# A minibinder on the helix and sheet of a DUF3081 protein

The surface covered by this 85-residue minibinder comprises a helix, neighboring strands and their loops, mixing nonpolar side chains with polar groups. It belongs to a DUF3081 domain-containing protein from a BD1-7 clade bacterium.

Target sequence: MDSRIDIKQALRVYNKVITHGTKHTGDLGHDYTLAGLTAWSDADGYTLMLEDKDAKLTVYFHNKYNVDFHNNFALDQFLEHMDKIDKTDF

Starting binder: SVVFLDDMTIAERIAFLEEQLAAVERAIAAGGRGAPPVIIYIEDEDLEPDIPRAFYLGDLSLRGLRRNRDDLRRLIRILRRRRRQ

Predicted starting complex, target first:
């Protein structure tokens, strides 16, 4: 499960979302949305979240991560979504 | 921006991190905003476990800026020691 996430790809995608995405500010802070992906971070910047309708990826400051998904199809869809955004020029 | 330090020399890593530290220090002096939206990633197995390997410097609170300032200083000191060896 955890071996399926390419952290460098995830960070490239996160950067695209915060750079080209639409910023939303709410009571709990702000996030950025691009092409169905949402990116946000904690106030310390050591926890980065990247989420779509199928899965939520959390990257921790020790180069560890966790991914939450309901089933393998959802994970497959999330990985495909990340790859598509990674290969897109905005 | 996203910056992977893995392909940089020690001198390049130090120079880059010093630039980010200066930006964080300016943001602290300005009351907490203005830090660059930079993601820094380090794959370095020789670093102690409590040294951060992934940073995002944007959207930080003042407390987050001060914590990242201290961590950047610590990382720069480690790299300077390695360069002298």
């Amino acid at each position: 499960m955890d071996s399926r996430i390419d952290i460098k790809q995830a960070l490239r995608v996160y950067n695209k979302v915060i750079t080209h995405g639409t910023k939303h500010t709410g009571d709990l802070g702000h996030d950025y949305t691009l092409a169905g992906l949402t990116a946000w971070s904690d106030a310390d910047g050591y926890t980065l979240m990247l989420e779509d309708k199928d899965a939520k990826l959390t990257v921790y400051f020790h180069n560890k991560y966790n991914v939450d998904f309901h089933n393998n199809f959802a994970l497959d869809q999330f990985l495909e979504h990340m790859d598509k955004i990674d290969k897109t020029d905005f | 921006s996203v910056v992977f330090l893995d392909d940089m020399t020690i001198a390049e890593r130090i120079a880059f991190l010093e630039e980010q530290l200066a930006a964080v220090e300016r943001a602290i002096a300005a009351g907490g905003r203005g830090a660059p939206p930079v993601i820094i990633y380090i794959e370095d197995e020789d670093l102690e476990p409590d040294i951060p390997r992934a940073f995002y410097l944007g959207d930080l609170s003042l407390r987050g800026l001060r914590r990242n300032r201290d961590d950047l200083r610590r990382l720069i000191r480690i790299l300077r020691r390695r360069r002298r060896q």

All structures and outcomes here come from prediction, not from measured affinities. Each design makes replacements in the parent, the best binder so far, and only improvements are carried forward.

## Y56->W and D71->N

Binder Y56 rests against target Y14, I18 and L48, while binder D71 hydrogen-bonds to target Y46. The variant is predicted to perform on par with the parent. W56 shifts toward target L11 and V59 to F61, perhaps trading one patch for another, and N71 loses contact.

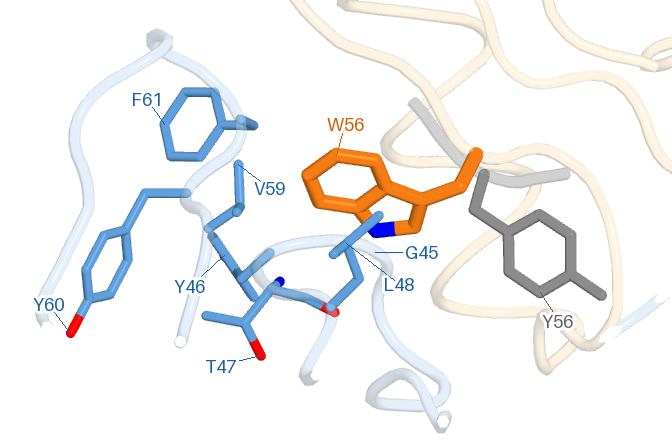
Y56->W beside target G45 to L48 and V59 to F61, with the old side chain gray, the new orange and target residues blue. Here and below, any dashes link polar atoms that lie close in one sampled model; the text counts only contacts that most of the models share.

## F55->L and D71->N

Binder F55 grazes target G45, and D71 bonds to target Y46. Together the replacements help predicted binding, making this the parent. Neither new residue holds a steady contact. Binder Y41 gains a hydrogen bond to target N63, but the cause of the improvement is unclear.

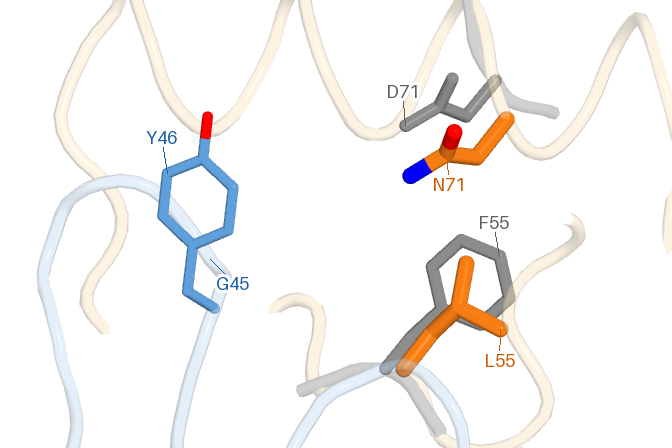
F55->L and D71->N near target G45 and Y46.

## P37->R and R77->E

Binder loop residue P37 brushes target I18; helical R77 has no lasting contact. The modelled interface binds about as before. R37 hydrogen-bonds to target Y32 and the I18 backbone, a gain possibly offset by binder E43 losing its salt bridge to target K8.

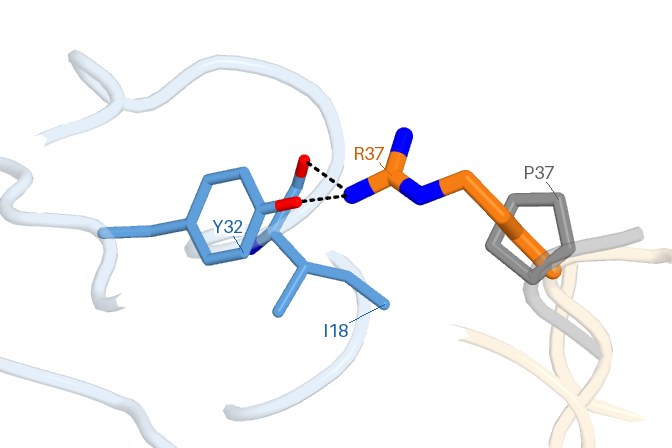
P37->R beside target I18 and Y32.

## R53->Y and A54->W

Both binder residues pair with the backbone of target F61, and R53 also touches target N63. The variant is predicted to perform far worse than the parent. Y53 keeps the pairing, while W54 loses it and spreads across target L11, L48 and their neighbors. Its bulk may displace binder Y41, which leaves target I7 and N63.

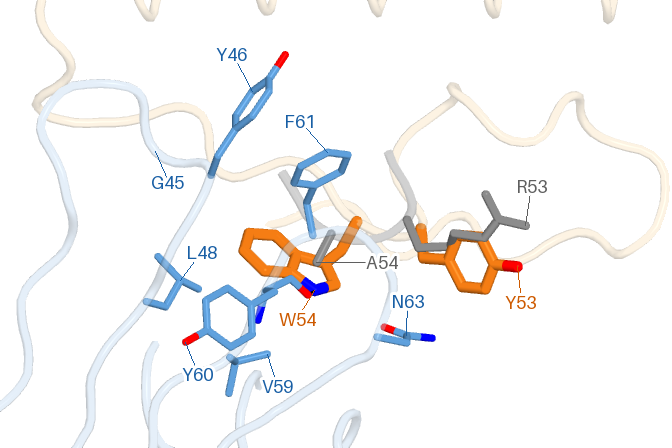
A54->W and R53->Y near target L48, F61 and N63.

## A11->D, L60->A and S61->T

Binder A11 has no steady contact, L60 skims target D42 to G45, and S61 hydrogen-bonds to target A43 and D44. The replacements greatly hurt predicted binding. D11 and A60 hold no contacts, and T61 only grazes target A43. Binder A54 also unpairs from target F61, suggesting disruption beyond the loop.

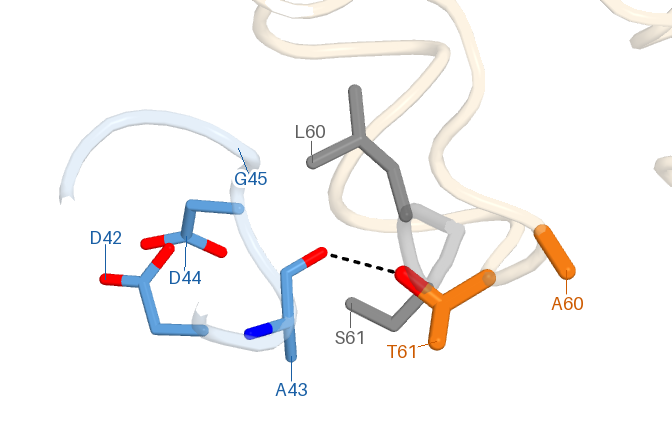
S61->T and L60->A along target D42 to G45.

## A11->D, A54->P and S61->P

Binder A54 and S61 make backbone bonds to target F61 and A43, respectively; A11 is unengaged. The modelled interface binds worse. Both prolines touch the target, but both bonds vanish, plausibly because proline constrains the backbone and lacks an amide hydrogen.

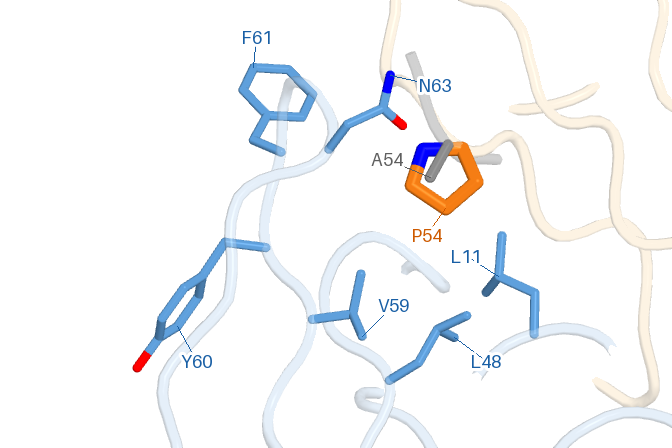
A54->P among target L11, V59, F61 and N63.

## F4->W and R67->K

Binder F4 lies against target K8 and R12; R67 touches target Y46 and bonds to the G45 backbone. The variant is expected to perform worse than the parent. W4 additionally reaches target L11, but the shorter K67 drops the hydrogen bond, which may matter more.

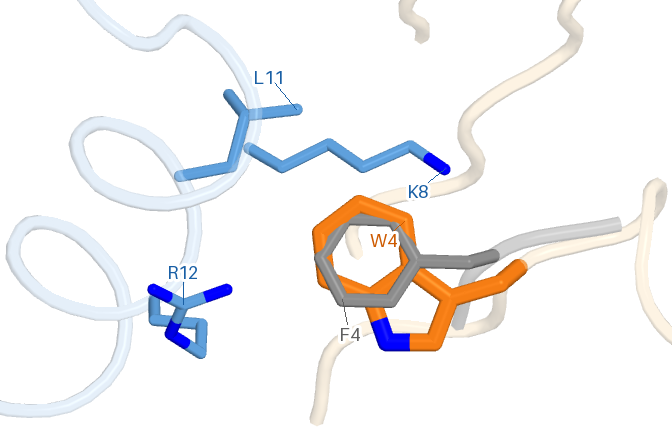
F4->W beside target K8, L11 and R12.

## E48->P and L60->A

In the binder's loops, E48 lacks a steady partner and L60 skims target D42 to G45. The pair hurts computed binding severely. P48 remains unengaged and A60 marginal, yet binder A54 unpairs from target F61 and binder Y56 leaves target Y14. Altered loops may shift the strand between them.

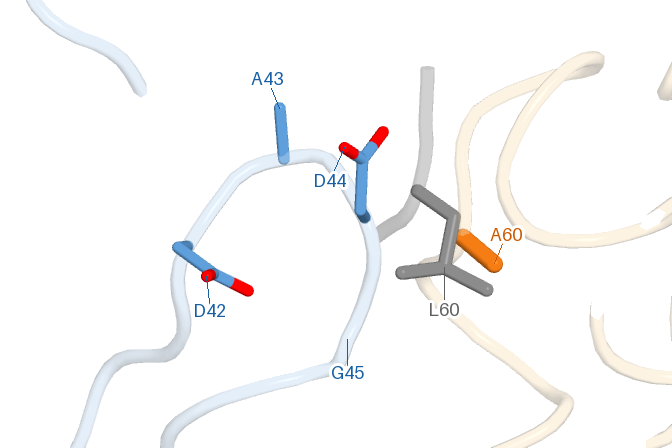
L60->A along target D42 to G45.

## R53->Q, A54->T and L55->F

Binder R53 and A54 pair with target F61, R53 also meets target N63, and L55 has no steady contact. The modelled interface binds better, and this design becomes the parent. The pairing survives, T54 touches target L11 and hydrogen-bonds to target N63, and the restored F55 meets target Y46. Threonine's methyl and hydroxyl seem suited to this mixed site, though its contribution is not isolated.

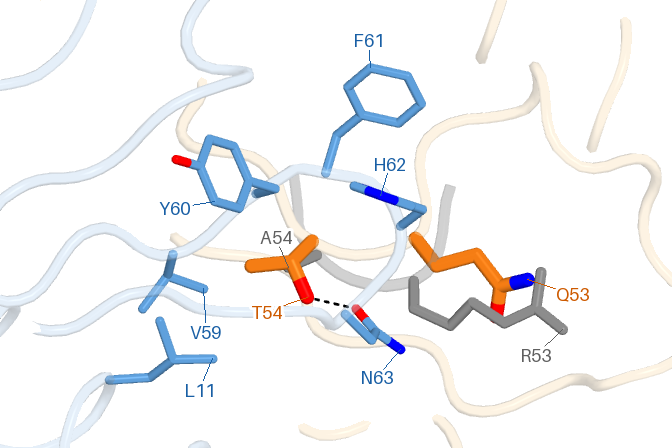
A54->T and R53->Q near target L11, F61 and N63.

## Y56->L and N68->I

Binder Y56 spans target Y14, I18 and L48 and pairs with target G45; N68 bonds to target D44's backbone and touches target Y46. The variant is predicted to perform worse than the parent. L56 retains only target Y14, and I68 disengages, probably reflecting lost reach and lost polarity, respectively.

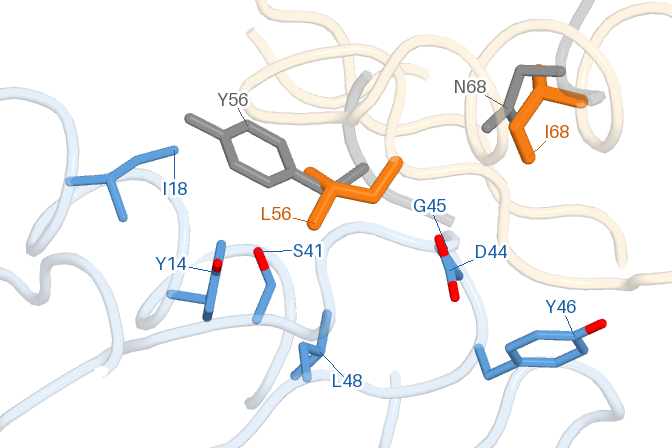
Y56->L and N68->I near target Y14, I18, D44, Y46 and L48.

## I51->F, T54->W and L60->D

Binder I51 brushes target F61, T54 engages target L11, F61 and N63, and L60 touches target D44. The replacements sharply hurt predicted binding. F51 and D60 make only glancing contacts, while W54 packs broadly but forfeits the bond to target N63. Crowding is again plausible, as is repulsion between binder D60 and target D44.

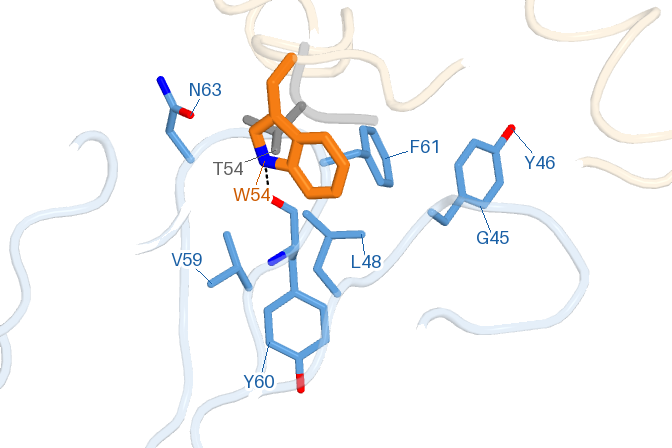
T54->W among target L48, V59, F61 and N63.

## V2->I and I51->M

Binder V2 sits against target L11 and N15, and I51 brushes target F61. The modelled interface binds much the same. I2 keeps those partners and M51 grazes target H62, so these conservative replacements appear tolerated.

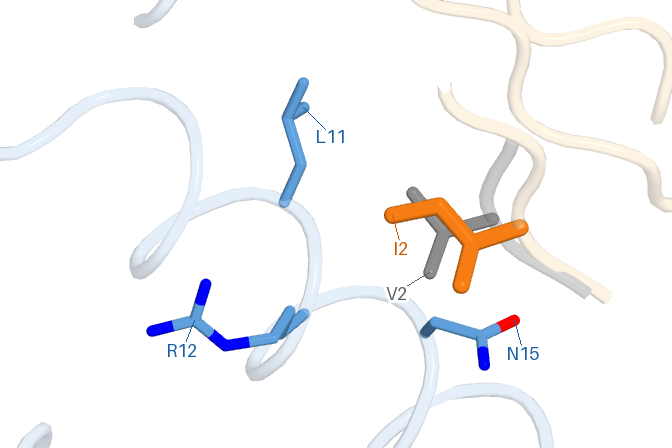
V2->I beside target L11, R12 and N15.

## Q20->I, L60->A and S61->T

Binder Q20 has no steady contact, L60 touches target D44, and S61 now only grazes target A43. The variant is predicted to outperform the parent and succeeds it. I20 stays unengaged and A60 recedes, while T61 nestles against target A43 and pairs with its backbone. The same loop replacements fared badly alongside A11->D in an earlier parent, so their value apparently depends on context.

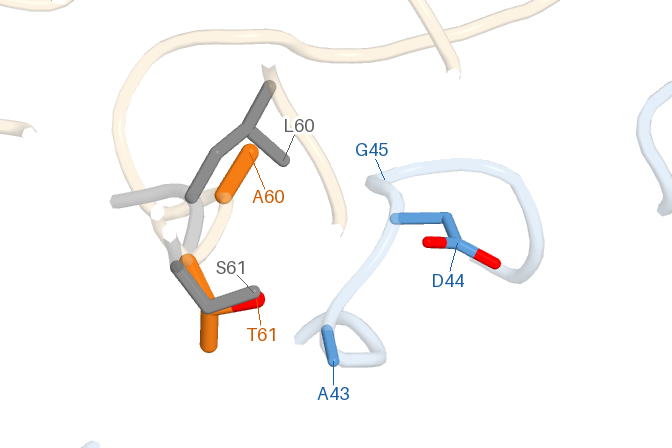
L60->A and S61->T beside target A43, D44 and G45.

## Q53->F, T54->L and Y56->M

Binder Q53 and T54 pair with target F61, T54 also engages target L11 and N63, and Y56 spans target Y14, I18 and L48. The combination greatly hurts predicted binding. F53 stays paired, M56 leaves target I18 for the G45 region, and L54 keeps only target L11. The hydrogen bonds lost at position 54 probably contribute.

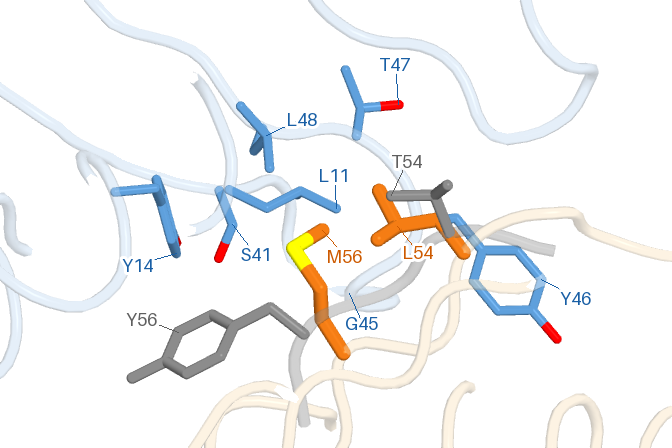
Y56->M and T54->L near target L11, Y14 and G45 to L48.

## I42->E, E43->D and N71->A

The binder's I42 backbone bonds to target N63, E43 skims target K8 and N63, and N71 now hydrogen-bonds to target Y46. The modelled interface binds far worse. E42 disengages, and D43 and A71 scarcely reach the target. Losing hydrogen bonds at separate sites may explain the decline.

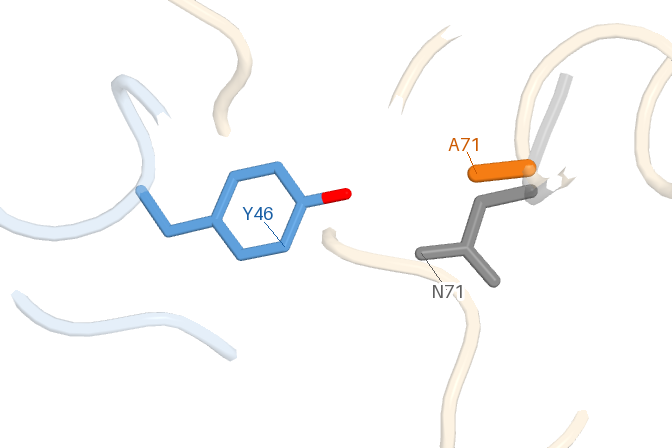
N71->A beside target Y46.

## T54->A and A60->L

Binder T54 engages target L11, F61 and N63, while A60 skims target A43 and D44. The variant is predicted to perform far worse than the parent. A54 keeps only its backbone pairing, L60 regains target D44, and binder T61 releases target A43. Either reversion could be responsible.

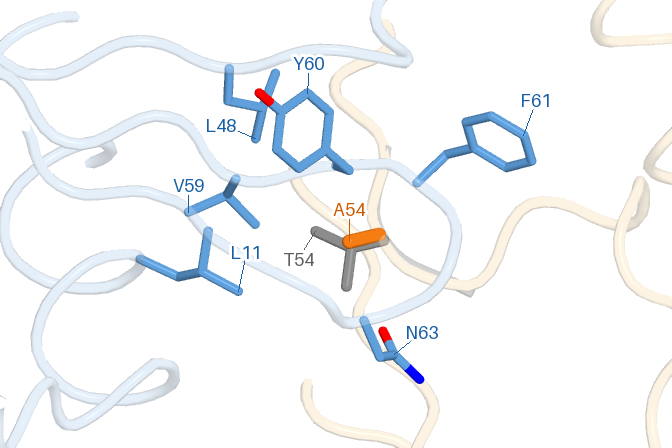
T54->A among target L11, F61 and N63.

## What the predictions favor

The best design carries Q20->I, R53->Q, A54->T, L60->A, S61->T and D71->N. Its interface is confidently modelled, and its predicted binding is far better than the starting binder's.

Final binder: SVVFLDDMTIAERIAFLEEILAAVERAIAAGGRGAPPVIIYIEDEDLEPDIPQTFYLGDATLRGLRRNRDNLRRLIRILRRRRRQ

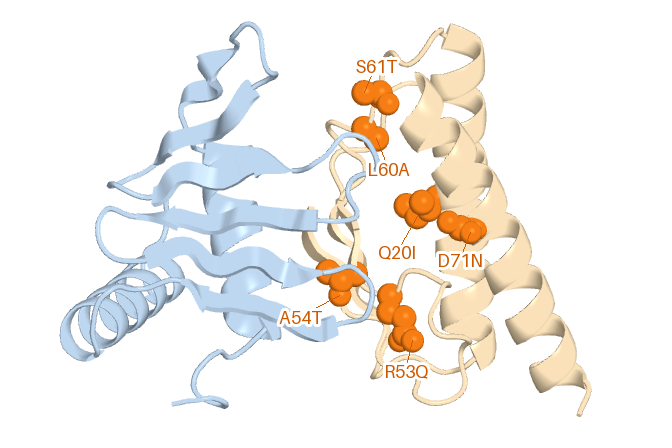
The final complex, with the target pale blue, the binder pale orange and side chains that differ from the start as orange spheres.

The predictions favor nonpolar cover for the target helix, here from binder V2, F4, I39 and Y41, together with backbone pairing to target F61, G45 and A43. Binder position 54 appears to want a compact residue such as threonine, serving both target L11 and N63. Position 56 does best with an aromatic ring.

Around target D44 and Y46, the favored binder offers hydrogen-bonding side chains at R67, N68 and N71. Its A60 and T61 suit the adjoining loop, though only in some backgrounds.

Because replacements come in groups, the warnings are inferences: avoid bulky residues at 54, prolines in or near the pairing segments, and trading hydrogen bonds for additional nonpolar contact.